# Reshaping a nanobody against a general secretion pathway domain protein

The surface this nanobody covers is a helical face with flanking loops, on a general secretion pathway domain protein from Bacillaceae. Leucines and tyrosines fill its middle, with charged residues around the rim. All structures and binding effects here are computational estimates that experiments would have to confirm.

Target sequence: MRYRMGPLEKEEVAGYIEHRMKQAGAKHPIFTPSALEAIALQSRGWPRVINTLATTCLLYGYQLKKEAIDEEVVRMAAEEMGY

Starting nanobody: QVQLVESGGGLVQAGGSLRLSCAASGRIDDGDIMGWFRQAPGKEREIVGAIRWDDGDAYYADSVRGRVTISRDYAQNTVYLQMNSLKPEDTAVYYCAALDLSAISSGGGSRYYFYWGQGTQVTVSS

Co-folded model of the target and the binder:
């Protein structure tokens, strides 16, 4: 079955990320509002890019001992992915 | 709770290949992220890559991109790290990790935690 979902609208991206985090067991917000906005801009709404960028943020945020994923972590993660 | 056991490490010649395994005991949920990290002597633990359990989508660090593949086996509750074209710089203890978004970390400043295996040694000779 071929993947059919197009890019999410900018305002939908935060909800998508929060939903996926809750499904993975999150009990509290992990990404700051500014981080969610940065992911929306960087991903241009494409779900595969959103998912990979969010995963990368979780890995680097832990390595950097961040209390929450902020826009700085998003910038670093995007650079590691090569945009 | 998840317990992780790595295996498959060893001594290998430069240019060679090695496959590491990480067997998980306990339930792995669809949204879970499994990862591989490594720590060379005298260095901080660094990311190798990660895989989302539900769709198998993987991320790889630049230092290993193109030389490694992360995969998973639902039936065996196992994640694999296939490493090719190994270099002496890849010598490290390799750790499997499972992301736990439900836990609150008090020691690291994060709102989440990784469960860690005990590690498996990979040594690449020149």
């Amino acid at each position: 079955m071929r993947y059919r979902m197009g890019p999410l609208e900018k305002e939908e991206v935060a909800g998508y990320i929060e939903h996926r985090m809750k499904q993975a067991g999150a009990k509290h917000p992990i990404f700051t509002p500014s981080a969610l906005e940065a992911i929306a801009l960087q991903s241009r709404g494409w779900p595969r890019v959103i998912n990979t960028l969010a995963t990368t943020c979780l890995l680097y945020g832990y390595q950097l001992k961040k209390e929450a994923i902020d826009e700085e972590v998003v910038r670093m993660a995007a650079e590691e992915m090569g945009y | 709770q998840v317990q992780l056991v790595e295996s498959g490490g060893g001594l290998v010649q430069a240019g060679g290949s090695l496959r590491l395994s990480c067997a998980a005991s306990g339930r792995i949920d669809d949204g879970d992220i499994m990862g591989w990290f490594r720590q060379a002597p005298g260095k901080e633990r660094e990311i190798v890559g990660a895989i989302r359990w539900d769709d198998g989508d993987a991320y790889y660090a630049d230092s290993v991109r193109g030389r490694v593949t992360i995969s998973r086996d639902y039936a065996q509750n196992t994640v694999y790290l296939q490493m090719n074209s190994l270099k002496p710089e890849d010598t490290a203890v390799y750790y499997c990790a499972a992301l736990d978004l439900s836990a609150i970390s008090s020691g690291g400043g994060s709102r989440y935690y990784f469960y860690w295996g005990q590690g498996t040694q990979v040594t690449v000779s020149s």

Numbering runs sequentially along each chain, without an antibody scheme. Every replacement is in the binder, and each candidate is built from and compared with the best design so far.

## CDR3 and the central helix

Leu99Asn/Leu101Gly is predicted to impair binding severely. In the starting binder, Leu99 rests against target Leu58, while Leu101 covers target Met21, Ala24 and Ala26. The candidate cannot be placed reliably on the target. A polar amide and a flexible glycine may suit these nonpolar surfaces poorly.

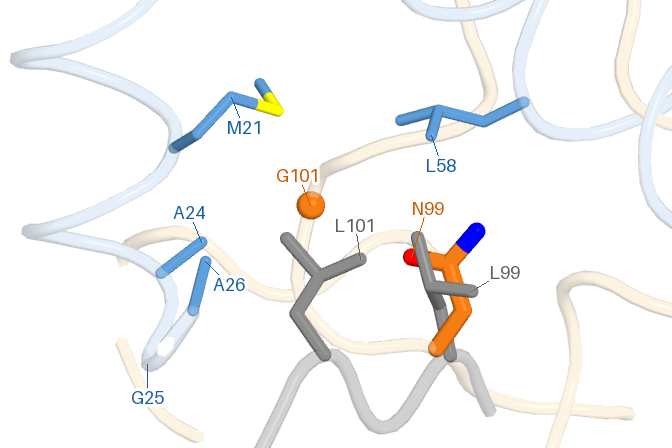
Leu99Asn/Leu101Gly overlaid on the earlier pose near target Met21, Ala24 and Leu58, with old side chains gray, new ones orange and target residues blue. Dashes in these pictures mark polar contacts in a single prediction; the text follows the consensus of the predictions, so the two can differ.

Ser110Pro/Arg111Pro/Phe114Val scores above the starting design and becomes the best design so far. Pro110 lies against target Tyr62, Lys65 and Lys66, where serine made only glancing contact. Pro111 trades arginine's hydrogen bonds to the backbone of target Pro29 and Glu67 for contact with Ile30. Val114 keeps target Tyr62 but loses Leu59. The prolines may stiffen the loop usefully, though no replacement is tested alone.

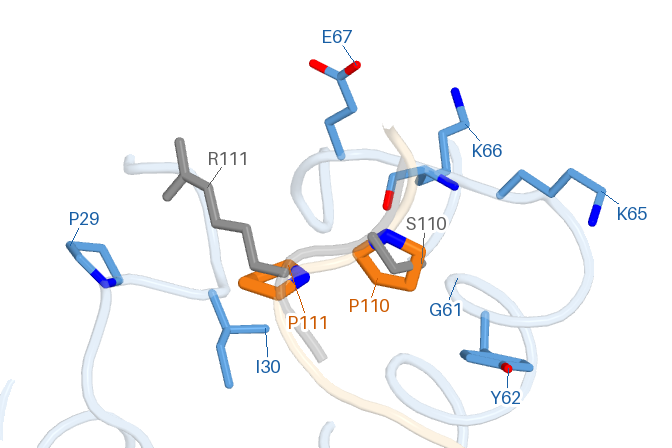
Ser110Pro and Arg111Pro beside target Ile30, Tyr62, Lys66 and Glu67.

## CDR2 and the CDR3 contact patches

Arg52Gln/Leu99Met leaves predicted binding about the same and is not kept. Gln52 removes a positive charge close to target Arg20, but only grazes that residue. Met99 covers target Leu58 and Leu59 just as leucine does, consistent with one nonpolar side chain standing in for another.

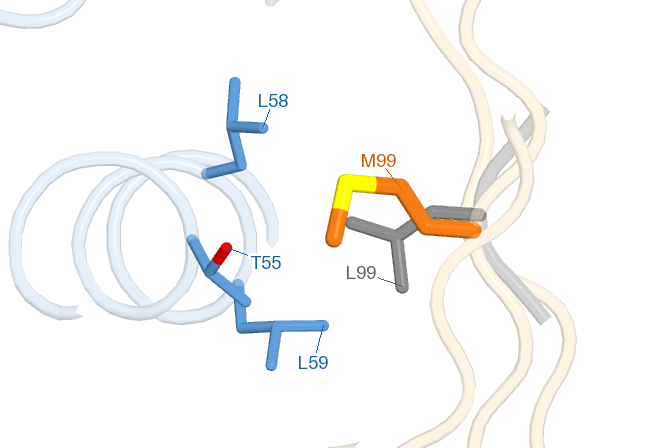
Leu99Met beside target Thr55, Leu58 and Leu59.

Tyr59Leu/Leu101Asp/Tyr112His is predicted to bind far worse. Binder Tyr59 normally meets target Thr52 and Thr55. Binder Tyr112 nestles among target Ile30, Leu58 and Tyr62, hydrogen bonding to the backbone of the latter two. No dependable complex emerges. Histidine's shorter reach and a charge on the nonpolar patch under position 101 are both plausible costs.

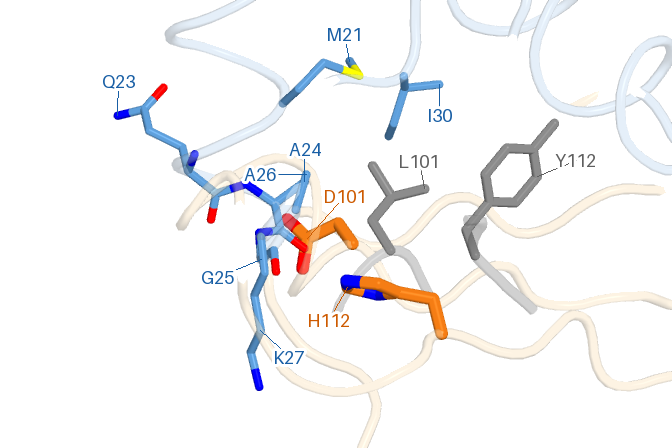
Tyr112His and Leu101Asp overlaid on the earlier pose near target Met21, Ala24, Ala26 and Ile30.

Asp55Leu/Asp57Tyr/Tyr59Ser/Pro110Ser scores level with the best design so far, which stays in place. The binder's new Leu55 reaches target Arg20 and Asn51, and its Tyr57 reaches Arg48 and Asn51, where the aspartates hardly made contact. Ser59 replaces ring packing with hydrogen bonds to target Thr56 and the Thr52 backbone. Ser110 keeps target Tyr62 but loses the lysines, and binder Leu101 and Tyr112 also shed contacts. Gains and losses may cancel.

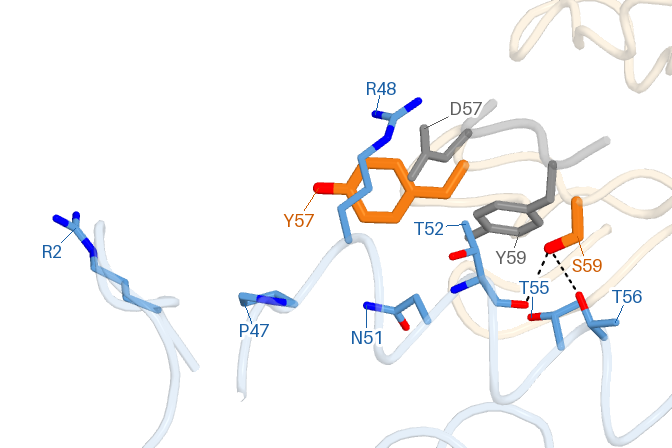
Tyr59Ser and Asp57Tyr beside target Arg48, Asn51, Thr52 and Thr56.

## The target's loops and the Tyr62 edge

Ile33Phe/Pro110Glu/Tyr113Leu is predicted to impair binding. Phe33 loosens the contact that isoleucine makes with target Thr55, suggesting that the ring fits poorly. Glu110 retains target Tyr62 and Lys65 but loses Lys66, and forms no salt bridge with either lysine. Position 113 only skims target Tyr62, before and after.

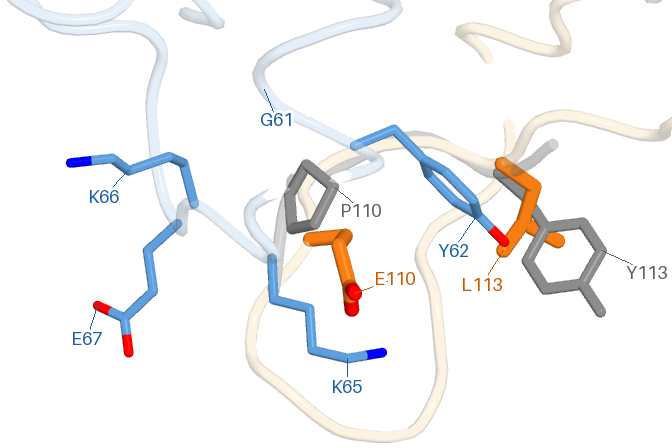
Pro110Glu and Tyr113Leu beside target Tyr62, Lys65 and Lys66.

With Leu101Lys/Ile104Val, predicted binding worsens. Lysine brings a charge to a position that faces target Met21, Ala24, Ala26 and Leu58, while valine shortens the side chain touching target His28. Either could matter, and the modelled placement is too uncertain to separate them.

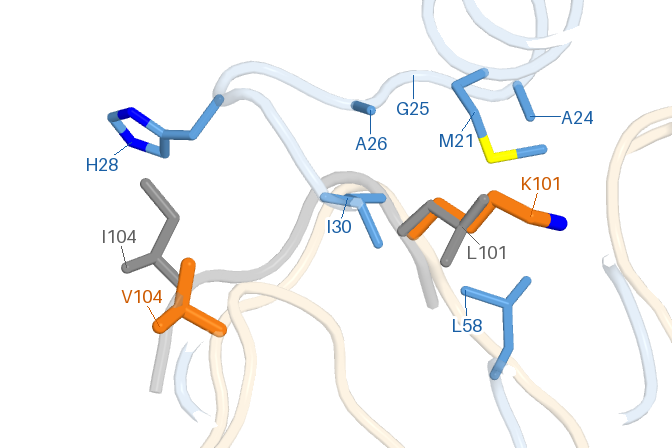
Leu101Lys and Ile104Val near target Met21, Ala24, His28 and Leu58.

Gly109Thr/Pro111Ala scores below the best design so far. Thr109 gains firmer contact with target Glu67, but Ala111 gives up proline's hold on target Ile30, and neighbouring Pro110 slips from target Lys65 and Lys66. The new contact apparently fails to repay these losses.

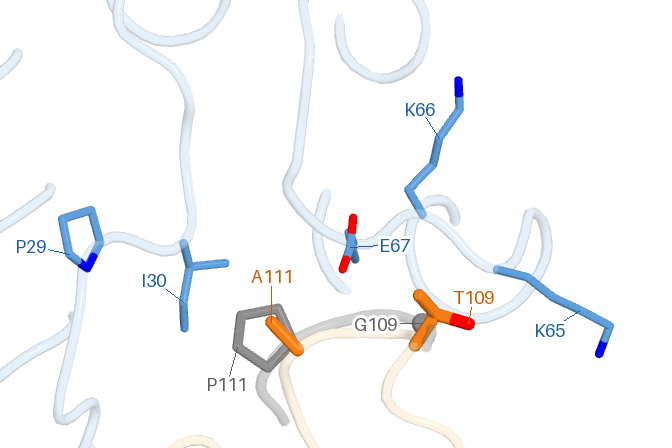
Gly109Thr and Pro111Ala beside target Ile30, Lys65, Lys66 and Glu67.

Gly31Ser/Leu99Tyr/Ser102Leu/Tyr112Phe is predicted to bind much worse. Gly31 and Ser102 sit by target Ala24 and Gly25, respectively, and both grow larger. Tyr99 brings a bulky ring toward the target's central leucines, while Phe112 lacks the hydroxyl that probably bonds to the target backbone. With no credible bound arrangement, crowding and lost hydrogen bonds remain conjectures.

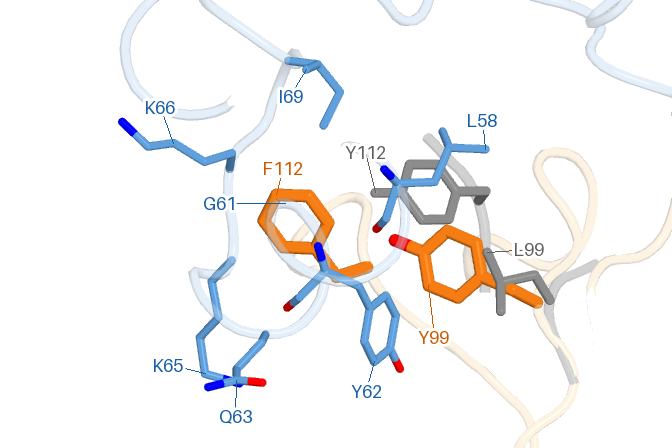
Tyr112Phe and Leu99Tyr overlaid on the earlier pose near target Leu58, Tyr62 and Ile69.

Ser102Trp/Gly108Ser/Gly109Leu scores far below the best design so far. Ser102 lies against target Gly25, where tryptophan may not fit. The two binder glycines have little or no target contact, but could let CDR3 bend as needed. The prediction settles on no clear binding position.

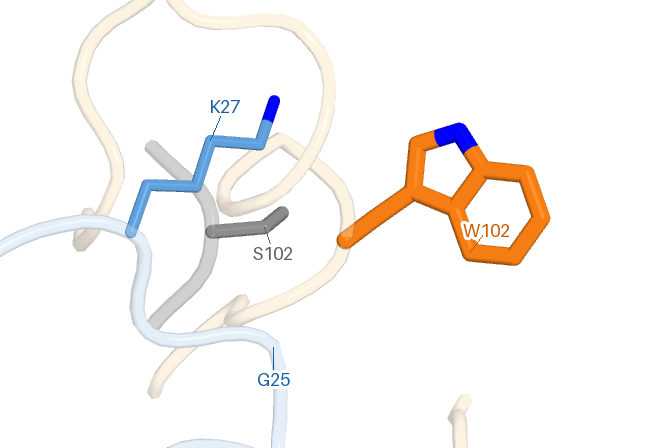
Ser102Trp overlaid on the earlier pose near target Gly25 and Lys27.

Leu99Ser/Pro110Asp sharply impairs predicted binding. It removes leucine from target Leu58 and Leu59, and proline from target Tyr62 and the adjacent lysines. The resulting complex is unreliable. As with asparagine, a polar group at 99 may be unwelcome, and nearby lysines evidently do not guarantee a benefit from an acid at 110.

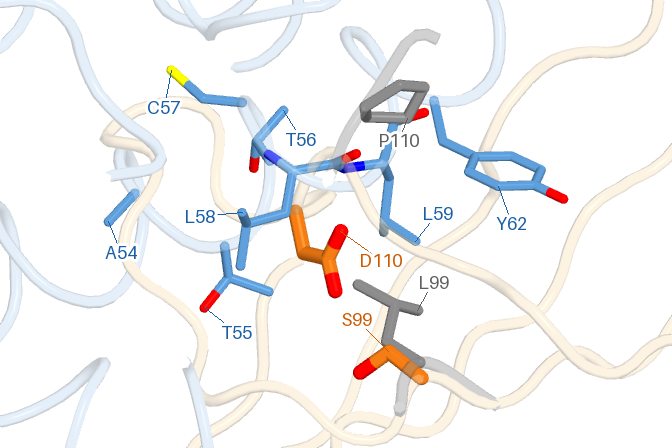
Leu99Ser and Pro110Asp overlaid on the earlier pose near target Leu58, Leu59 and Tyr62.

Ile33Phe/Leu101Pro/Pro110Ile is predicted to bind far worse. The replacements disturb contacts with target Thr55, the Ala24 patch and the Tyr62 edge at once, leaving no trustworthy model of the complex. Phe33 has now appeared in two lower-scoring candidates, which makes it a suspect without isolating it.

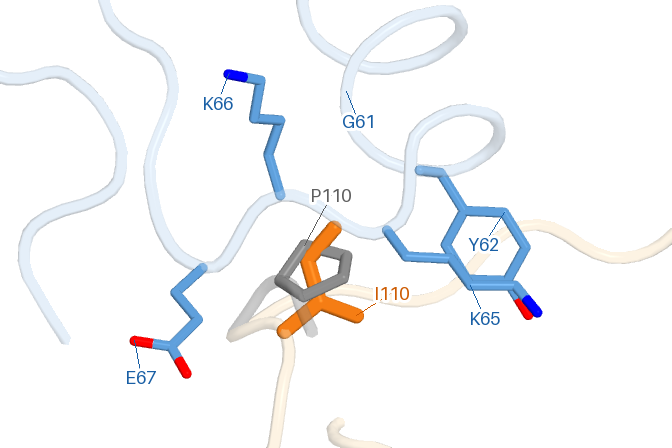
Pro110Ile near target Tyr62, Lys65 and Lys66.

## Around Arg20 and the central leucines

Arg52Glu/Tyr113Asn is predicted to improve binding, and both replacements carry forward. Glu52 turns a like-charge encounter with target Arg20 into a salt bridge. Asn113 touches and hydrogen bonds to target Tyr62, which the old tyrosine only brushed. Binder Phe37 and Ile47 also engage target Tyr60, although some CDR3 contacts lapse. Since the earlier glutamine candidate brought no gain, attraction to Arg20 may matter more than simply relieving repulsion, but Asn113 could share the credit.

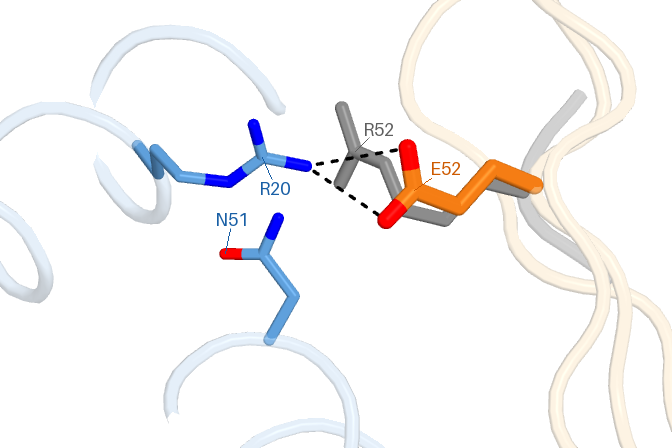
Arg52Glu beside target Arg20 and Asn51.

Leu99Ala/Leu101Pro scores above that design and replaces it. Ala99 only grazes the target's leucines, and Pro101 keeps just Ala24 from leucine's broader patch. Elsewhere, binder Pro111 regains target Ile30, and Tyr112 recovers its hydrogen bond to the target Tyr62 backbone. Smaller nonpolar residues may let the loop seat better, though local contacts do not explain the gain. Proline at 101 is therefore acceptable in this setting, despite its earlier showing.

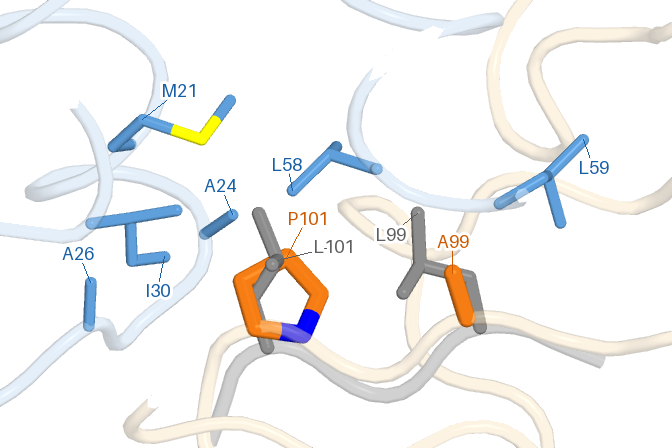
Leu99Ala and Leu101Pro beside target Ala24, Leu58 and Leu59.

## The Glu67 loop and CDR1

Asp57Glu/Pro110Ser/Pro111Arg/Val114Phe is predicted to bind better and becomes the best design so far. It restores the starting residues at 110, 111 and 114. Arg111 exchanges proline's contacts with target His28 and Ile30 for hydrogen bonds to the Pro29 and Glu67 backbone, plus a salt bridge with Glu67. Phe114 spreads beyond target Tyr62 to Leu59 and Gln63. Ser110 still touches Tyr62, though Asn113 loses its hydrogen bond there, and binder position 57 remains without steady contact. The reversal suggests that these residues' value depends on the surrounding sequence.

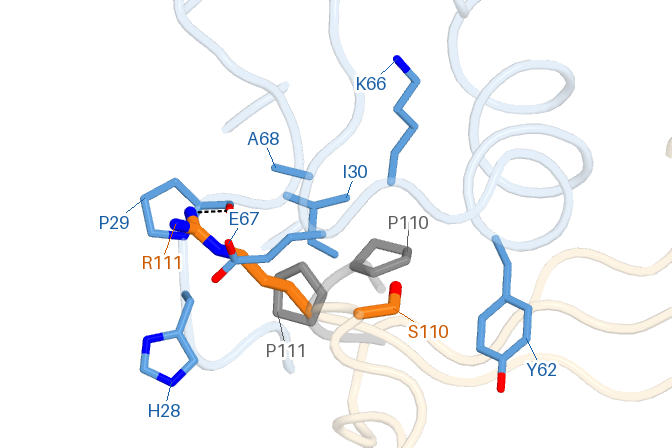
Pro111Arg and Pro110Ser beside target Pro29, Tyr62, Glu67 and Ala68.

Ile33Leu/Gly35Met scores far below that design and is dropped. Binder Ile33 sits against target Thr55 and Leu59, with Gly35 just skirting Leu59. The candidate has no convincing bound position. Methionine may crowd the space that glycine leaves open, or leucine's different branching may fit badly.

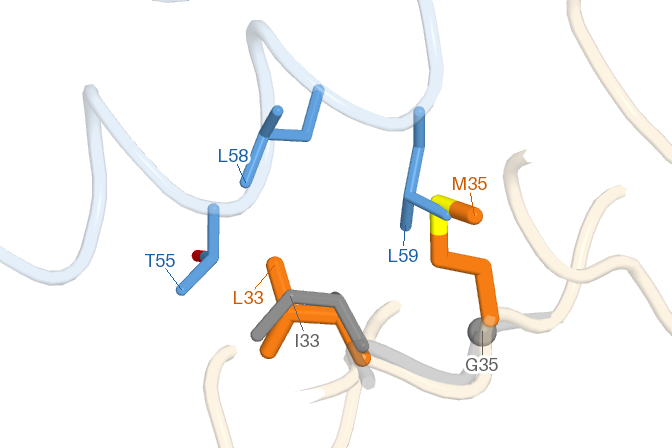
Ile33Leu and Gly35Met overlaid on the earlier pose near target Thr55, Leu58 and Leu59.

## The whole interface

The overall best design carries Arg52Glu/Asp57Glu/Leu99Ala/Leu101Pro/Tyr113Asn. It is predicted to bind far better than the starting nanobody, with a confidently modelled interface.

Final sequence: QVQLVESGGGLVQAGGSLRLSCAASGRIDDGDIMGWFRQAPGKEREIVGAIEWDDGEAYYADSVRGRVTISRDYAQNTVYLQMNSLKPEDTAVYYCAAADPSAISSGGGSRYNFYWGQGTQVTVSS

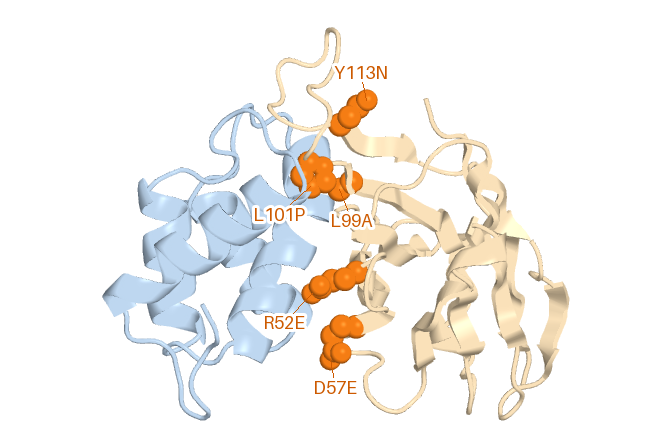
The final complex, with the target pale blue, the binder pale orange and side chains that differ from the start as orange spheres.

The predictions favor nonpolar coverage of the target's central helix. Binder Ile33, Phe37, Ile47 and Phe114 together cover target Leu59, Tyr60 and their neighbours, and binder Tyr59 meets target Thr52 and Thr55. Binder Tyr112 combines ring packing with hydrogen bonds to the backbone of target Leu58 and Tyr62.

At the rim, they favor complementary charges: binder Glu52 opposite target Arg20 and, in the final setting, Arg111 opposite target Glu67. Binder positions 99 and 101 do best with the compact, nonpolar pair of alanine and proline.

Since replacements were tried in groups, the warnings are tentative. The predictions argue against polar or charged residues at binder positions 99 and 101, acids at 110, replacing Ile33 or Tyr112, and adding bulk at Gly35, Ser102 or the glycines at 108 and 109.